# Interface mutations in a minibinder against an SH3 and cysteine-rich domain protein

The starting design was an 89-residue minibinder that laid its sixth strand alongside a strand of the target, SH3 and cysteine-rich domain-containing protein 3-like from Gnathostomata. All structures and binding effects described here were computed, not measured.

Target sequence: GPQCSSPPPLFRQGKIGEKIGYFPPNFIIRVRAGERVHKVTRSFVGNREIGQITLKKDQIVVQKGEEVNGYVKVYTGRKVGLFPVGFLQEI

Starting binder sequence: QEEEEEEQEYSRLELDGNTLIVYVKYKGSEYIDVYEFDIKEMKDIKRYEVEDEEGRTSLTWRFRYNGELFLLHQYAPTDIFEELEKKLQ

This is the structural model for those sequences.
Amino acid sequence: GPQCSSPPPLFRQGKIGEKIGYFPPNFIIRVRAGERVHKVTRSFVGNREIGQITLKKDQIVVQKGEEVNGYVKVYTGRKVGLFPVGFLQEI
Amino acid sequence: QEEEEEEQEYSRLELDGNTLIVYVKYKGSEYIDVYEFDIKEMKDIKRYEVEDEEGRTSLTWRFRYNGELFLLHQYAPTDIFEELEKKLQ
């Protein structure tokens, strides 16, 4: 749209002329102010009915927001969900 | 105001000389976001390896660019990621 902002250098919006066939799991995350990057230190199988996310040890995630009752919202670039704060190590 | 989820619908990488170009389509957006990185200006580069359920290695690159922190996740090796690793050495 006409709301062209240029706060980060080299960020642009545009239309790609070619279709992307298969979408690989590659993704990029800009870590915003106040967000923290963690490595998962212990695998955990989440209960999806209450918004928990399943992650494996060594996955890299971004914490979005503050801990509530031992859980924190994390984002993997594809999924978001609650995860035990005790199984994360800030990097 | 309701919290937005930034689910990436698809992404594509290109390496044009020393410029890493990342195209990202977020779910619900009519636009493609384009990030362009001059590889020589990527700082504090760290690499993390993650093994998937089938024993395949994936990589997460953590780097700073113009003061901002980025994570670039590579699910499976591609020619672009192999070339990128060579250029970052």
């Amino acid at each position: 749209g006409p709301q062209c902002s240029s706060p980060p250098p080299l960020f642009r919006q545009g239309k790609i002329g070619e279709k992307i066939g298969y979408f690989p799991p590659n993704f990029i995350i800009r870590v915003r102010a106040g967000e923290r990057v963690h490595k998962v230190t212990r695998s955990f199988v989440g209960n999806r009915e209450i918004g928990q996310i399943t992650l494996k040890k060594d996955q890299i995630v971004v914490q979005k927001g503050e801990e509530v009752n031992g859980y924190v919202k994390v984002y993997t670039g594809r999924k978001v969900g609650l995860f035990p704060v005790g199984f994360l190590q800030e990097i | 105001q309701e919290e937005e989820e930034e689910e990436q619908e698809y992404s594509r990488l290109e390496l044009d000389g020393n410029t890493l170009i990342v195209y990202v389509k977020y779910k619900g957006s009519e636009y493609i976001d384009v990030y362009e990185f001059d590889i020589k200006e990527m700082k504090d580069i760290k690499r993390y390896e993650v093994e998937d359920e089938e024993g395949r290695t994936s990589l997460t690159w953590r780097f700073r660019y113009n003061g901002e922190l980025f994570l670039l996740h590579q699910y499976a090796p591609t020619d672009i990621f192999e070339e990128l690793e060579k250029k970052l050495q």

Binder L69, L71 and H73 formed backbone hydrogen bonds with target V31, I29 and F27, respectively. Several hydrophobic binder side chains surrounded target I28, others covered target I60, and helix 1 lay near target Y75 and V80. Each binder mutant was built on and compared with the current lead, initially the starting design.

## Around target I28 and I60

L72A shortened a leucine that rested against target I28. Predicted binding was reduced. The alanine only grazed target F27 and I28, the binder shifted, and binder E6 lost its hydrogen bond to target Y75. A methyl group was probably too small to maintain the packing.

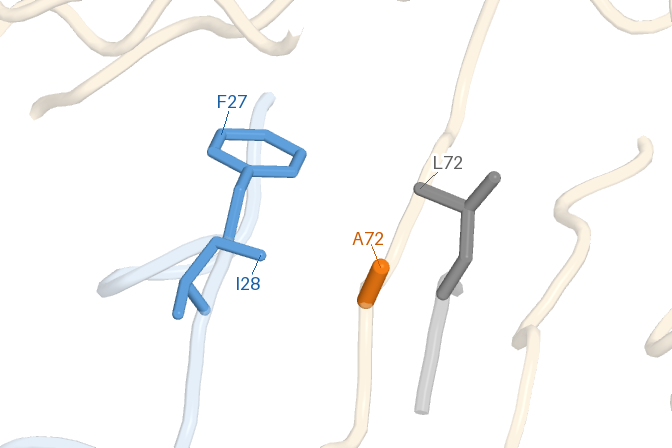
L72A beside target F27 and I28, with the old side chain in gray, the new one in orange and target residues in blue. Only one of the repeated predictions is pictured each time, with dashes for its possible hydrogen bonds; the description keeps to bonds found in a majority of the models.

Y48W enlarged an aromatic residue lying against target I60 and I91. This reduced predicted binding. Tryptophan touched the same two residues, so the contacts did not explain the loss.

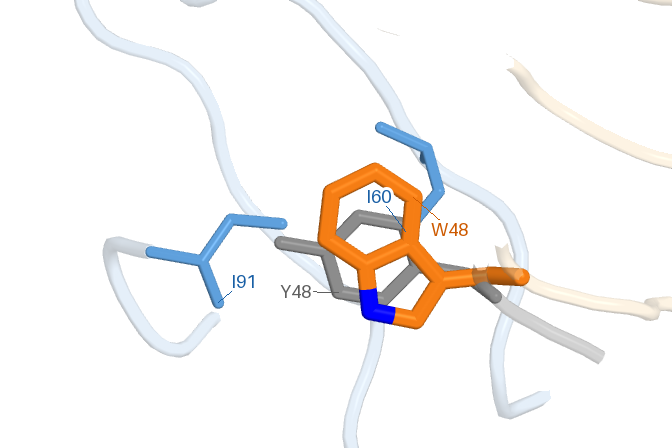
Y48W with target I60 and I91.

Y48W+R62N+F81Q repeated that mutation while replacing an arginine hydrogen-bonded to the target I91 backbone and a phenylalanine that grazed target N26. Predicted binding was greatly reduced. W48 lost target I60, N62 scarcely reached target I91, Q81 made no stable contact, and binder L71 left target V31. Thinner coverage of this hydrophobic patch may have contributed.

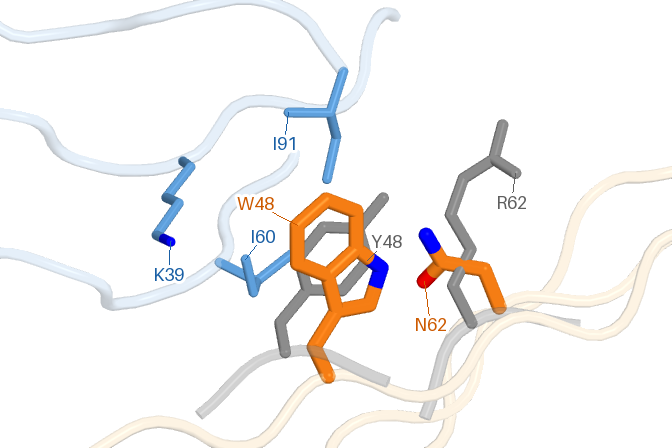
Y48W and R62N with target K39, I60 and I91.

## Helix 1, strand 1 and the loops

In E2D+S11A+E53D, the original E2 had no stable target contact, S11 hydrogen-bonded to the target N26 backbone, and E53 leaned on target K56. Predicted binding was essentially unchanged. In a shifted pose, A11 bonded backbone to backbone with target N26 and packed against it and F27, while D53 formed a salt bridge with target K56. Lost packing between binder L72 and target I28 may have offset these gains. The mutant was not retained.

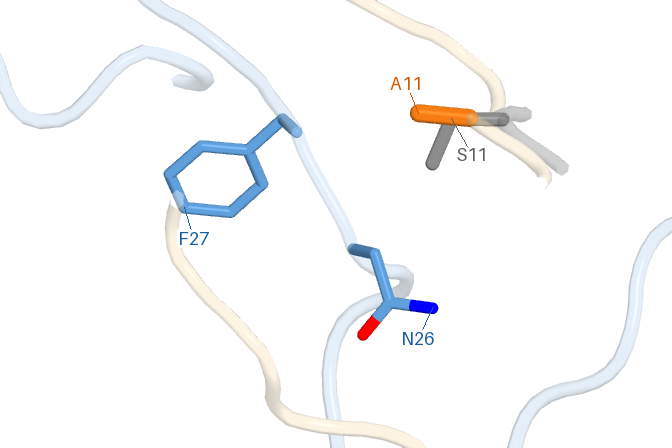
S11A near target N26 and F27, with the old binder overlaid on the new pose.

E5I+E6D+L69Y altered residues touching target V80, Y75 and V31, respectively. The combination reduced predicted binding. I5 spread across target Y75, R78 and V80, and Y69 preserved the leucine's contacts, but D6 lacked the hydrogen bond to target Y75. No single mutation could be blamed.

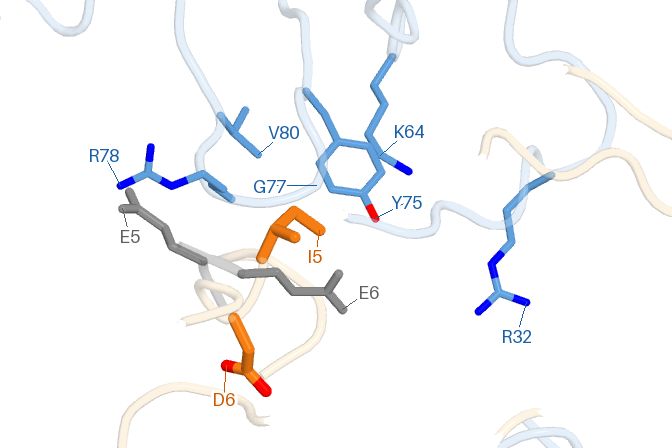
E5I and E6D with target residues including Y75, G77, R78 and V80.

S11A+R56Y+A76N replaced the serine bonded to target N26 and two residues without stable target contacts. Predicted binding improved, and this mutant became the current lead. A11 again engaged target N26 and F27, Y56 settled against target P24, and N76 made only glancing contacts. Binder E53 also gained hydrogen bonds to target Q59. Aromatic rings pack well on proline, so Y56 may have helped, although its effect was not isolated.

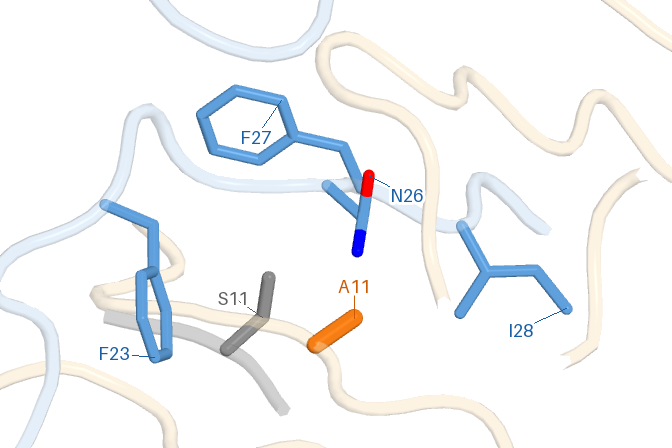
S11A with target F23, N26, F27 and I28.

## The target surface from P24 to V31

Y35I+L71M+Y75S changed three binder packing residues: Y35 touched target I28, L71 touched target I29, V31, V37 and I60, and Y75 touched target P24, N26 and F27. A large reduction in predicted binding followed. The pose moved, I35 hardly reached target I28, and M71 kept its backbone bond but packed only against target V37 and I60. S75 added hydrogen bonds but lost target F27. The new polar contacts apparently could not replace the hydrophobic packing.

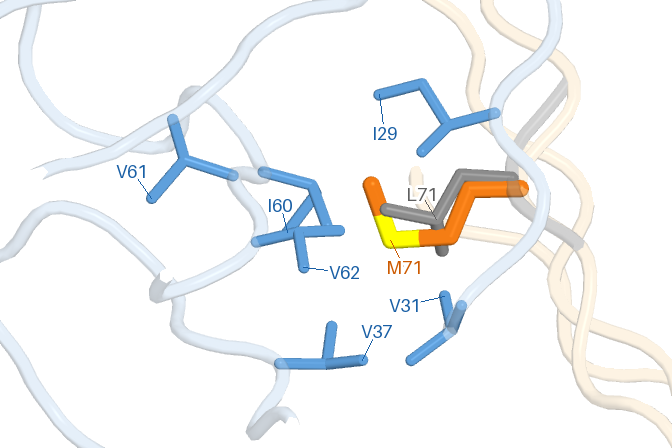
L71M near target I29, V31, V37 and I60, with the old binder overlaid on the new pose.

Y10W+V50A+Y75V replaced Y10, which lay on target I20, V50, which lay on target D58 and Q59, and the tyrosine spanning target P24 and F27. This mutant showed improved predicted binding and became the current lead. The binder repositioned, with W10 meeting target Q13, A50 keeping both partners, and V75 retaining target P24 and a backbone bond to target N26. Smaller side chains seemed sufficient at binder positions 50 and 75, but the source of the gain was unclear.

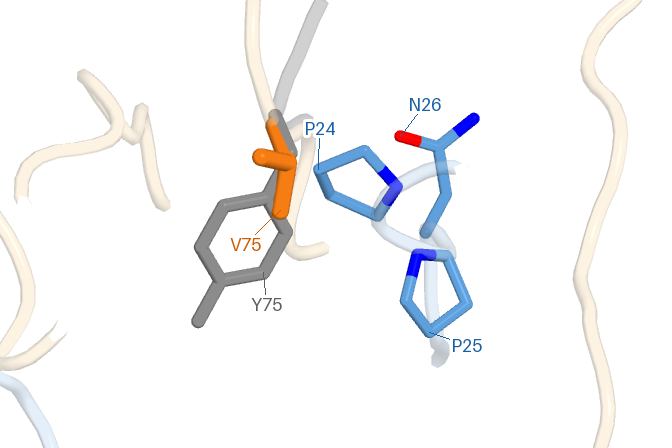
Y75V near target P24, P25 and N26, with the old binder overlaid on the new pose.

E5D+V75Y shortened a glutamate that now lacked stable target contact and restored tyrosine in place of the valine on target P24. Predicted binding stayed about the same, and the current lead was kept. Binder Y75 regained target F27 in a shifted pose, suggesting that this ring contact was dispensable here.

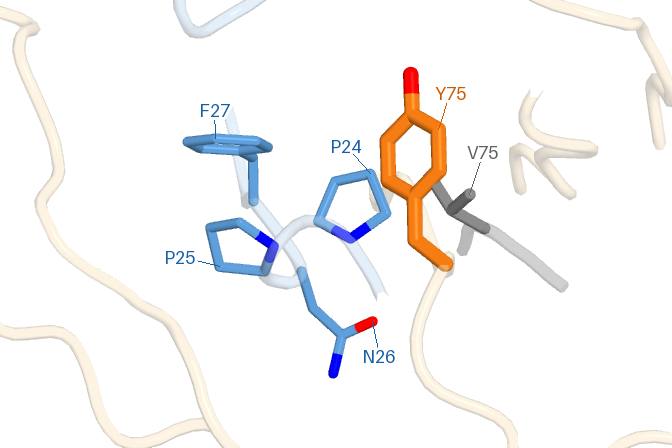
V75Y with target P24, P25, N26 and F27.

H73I replaced a strand 6 histidine that both paired with and packed against target F27. Predicted binding was improved, and the mutation was carried forward. Isoleucine preserved both interactions and also reached target I29. Its nonpolar, β-branched side chain probably suited a strand facing hydrophobic residues. An accompanying shift brought binder Y31 and I32 to target Q13 and G14, which may also have helped.

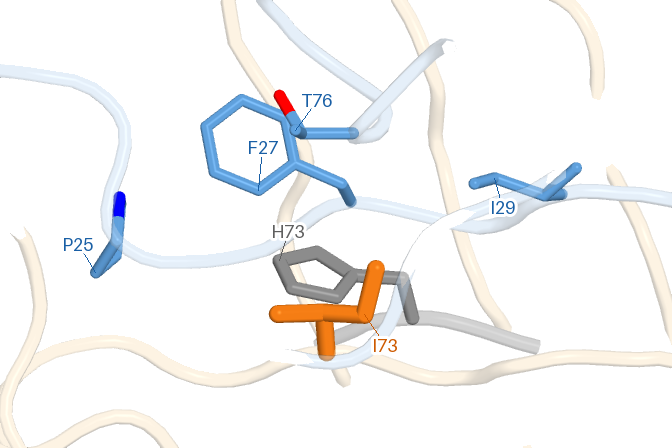
H73I with target P25, F27, I29 and T76.

Y31F removed the hydroxyl from the loop tyrosine resting on target Q13. It left predicted binding effectively unchanged and was not kept. F31 had no persistent target contact, and binder W10 lost target I20, so both contacts appeared to contribute little.

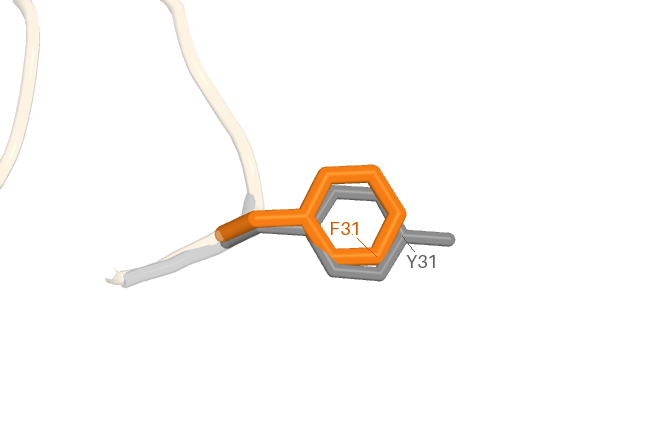
Y31F with the old binder overlaid on the new pose and no target residue near enough to draw.

## Strand 6 and its flanking contacts

In E9R+W10F+L71N, E9 had lacked a stable partner, W10 had touched target I20, and L71 had covered target I29, V31, V37 and I60. Predicted binding was sharply reduced. R9 made only marginal contacts and F10 moved to target F23 and F27, while N71 kept the backbone bond but none of the packing. A polar amide likely suited this hydrophobic patch poorly, though the other mutations could have shared the cost.

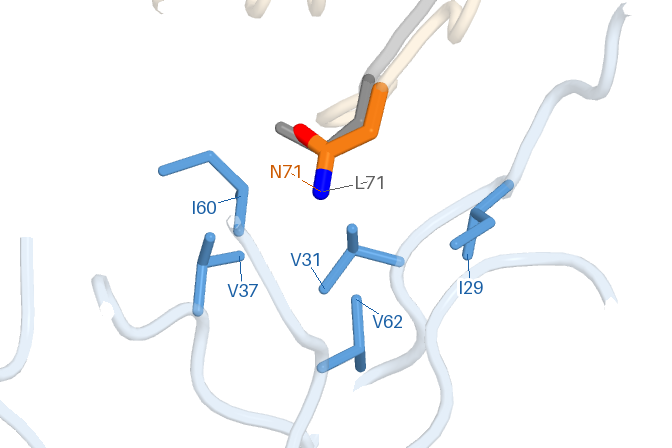
L71N with target I29, V31, V37, I60 and V62.

L69I+P77Q exchanged the leucine paired with target V31 and a loop proline without stable target contact. The pair improved predicted binding and became the current lead. I69 retained the leucine's contacts, and Q77 hydrogen-bonded to target N26. As the pose shifted, binder E7 and Q8 gained contacts with target K79, V80 and G77, while contacts at target Q13 and G14 were lost. Isoleucine's strand preference, the new hydrogen bond or a freer loop could each have contributed.

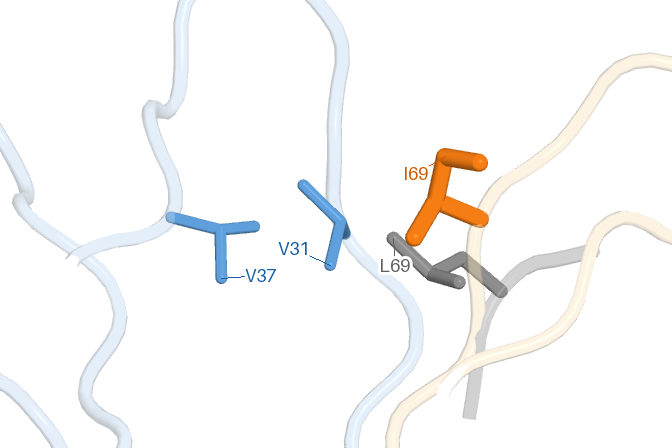
L69I with target V31 and V37.

L13K+E54L+Q74R replaced L13 and Q74, which both brushed target N26, and E54, which formed a salt bridge with target K79. Predicted binding was strongly reduced. K13 and R74 engaged target N26 more closely, but L54 had no stable partner, and binder E6 and E7 lost contacts with target K64, Y75 and K79. Adding positive charge while removing an acid plausibly worked against these target lysines.

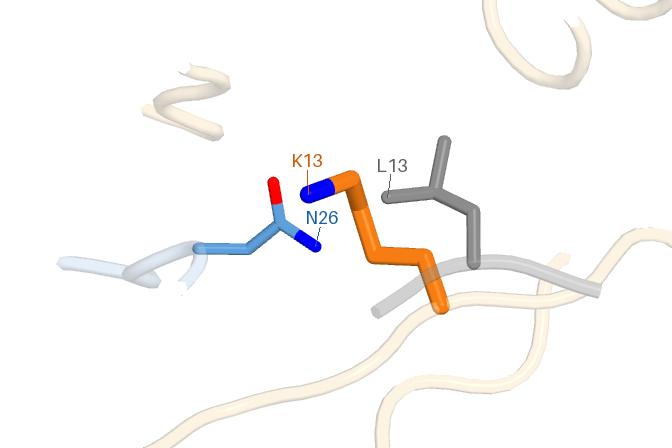
L13K with target N26.

A11G+I32V+D33I changed the alanine seated on target N26 and F27, an isoleucine skimming target P7 and F11, and an aspartate without a stable partner. The result was reduced predicted binding. G11 lost the alanine's hydrogen bonds and packing, while V32 and I33 made little or no contact. Glycine's missing methyl group and greater flexibility may have loosened strand 1.

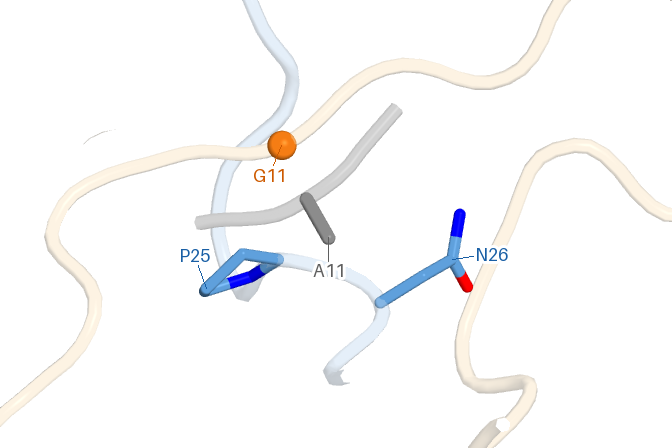
A11G near target P25 and N26, with the old binder overlaid on the new pose.

D33N+E51F+F70Y altered the same aspartate, a glutamate salt-bridged to target K56, and a phenylalanine lying on target R30. This greatly reduced predicted binding. Y70 touched target I28 and R30, but N33 and F51 made only faint contacts, and the shifted binder lost A50's packing against target D58 and Q59. Losing the salt bridge and the adjacent packing was a plausible cause.

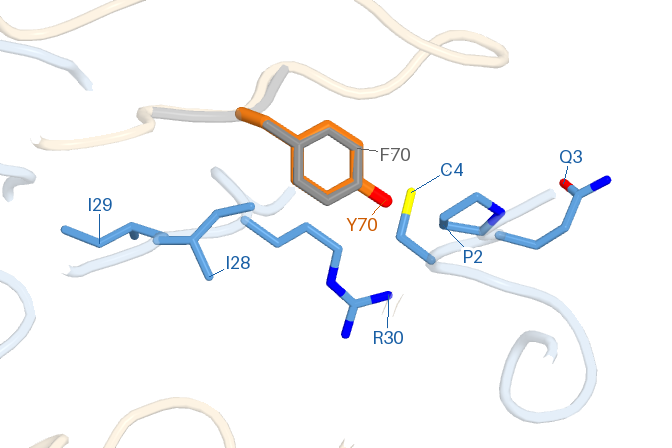
F70Y near target residues including I28, I29 and R30, with the old binder overlaid on the new pose.

Q8R+K25L replaced a glutamine that packed on target F27 and G77 and hydrogen-bonded to target I28, Y75 and G77, along with a lysine lacking stable contact. Predicted binding was reduced. R8 merely grazed target R78, L25 grazed target I16, and binder E7 lost contacts with target K79 and V80. The longer, cationic arginine probably could not reproduce glutamine's network beside this basic segment.

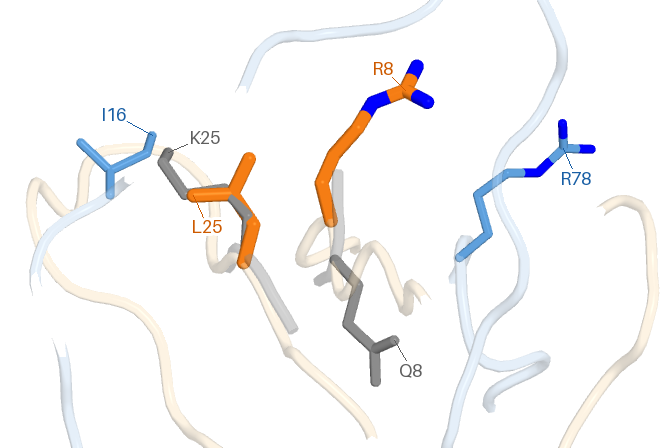
Q8R and K25L with target I16 and R78.

## The assembled interface

The best design carried Y10W+A50's parent change V50A together with S11A+R56Y+L69I+H73I+Y75V+A76N+P77Q. Its predicted binding was greatly improved over the starting design, and its interface was modelled with confidence.

Final binder sequence: QEEEEEEQEWARLELDGNTLIVYVKYKGSEYIDVYEFDIKEMKDIKRYEAEDEEGYTSLTWRFRYNGEIFLLIQVNQTDIFEELEKKLQ

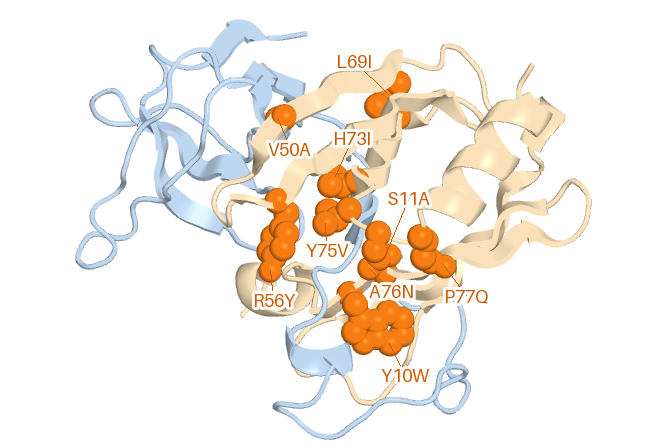
The final complex, with the target in pale blue, the binder in pale orange and side chains differing from the start as orange spheres.

The predictions favored a binder strand paired with target F27, I29 and V31, carrying aliphatic side chains: isoleucine at 69 and 73, and leucine at 71 and 72. Around it, they favored binder Y35 against target I28, Y48 over target I60 and I91, alanine at 11, and a hydrogen-bonding glutamine at 8. Binder Y56 on target P24, amides at 76 and 77 near target N26, and acids at 51 and 54 facing target lysines completed the preferred surface, while binder position 75 accepted valine or tyrosine.

The predictions disfavored alanine at binder position 72 and tryptophan at 48. On the less certain evidence of combined mutations, they also argued against methionine or asparagine at 71, glycine at 11, arginine at 8, and hydrophobic replacements for the salt-bridging glutamates.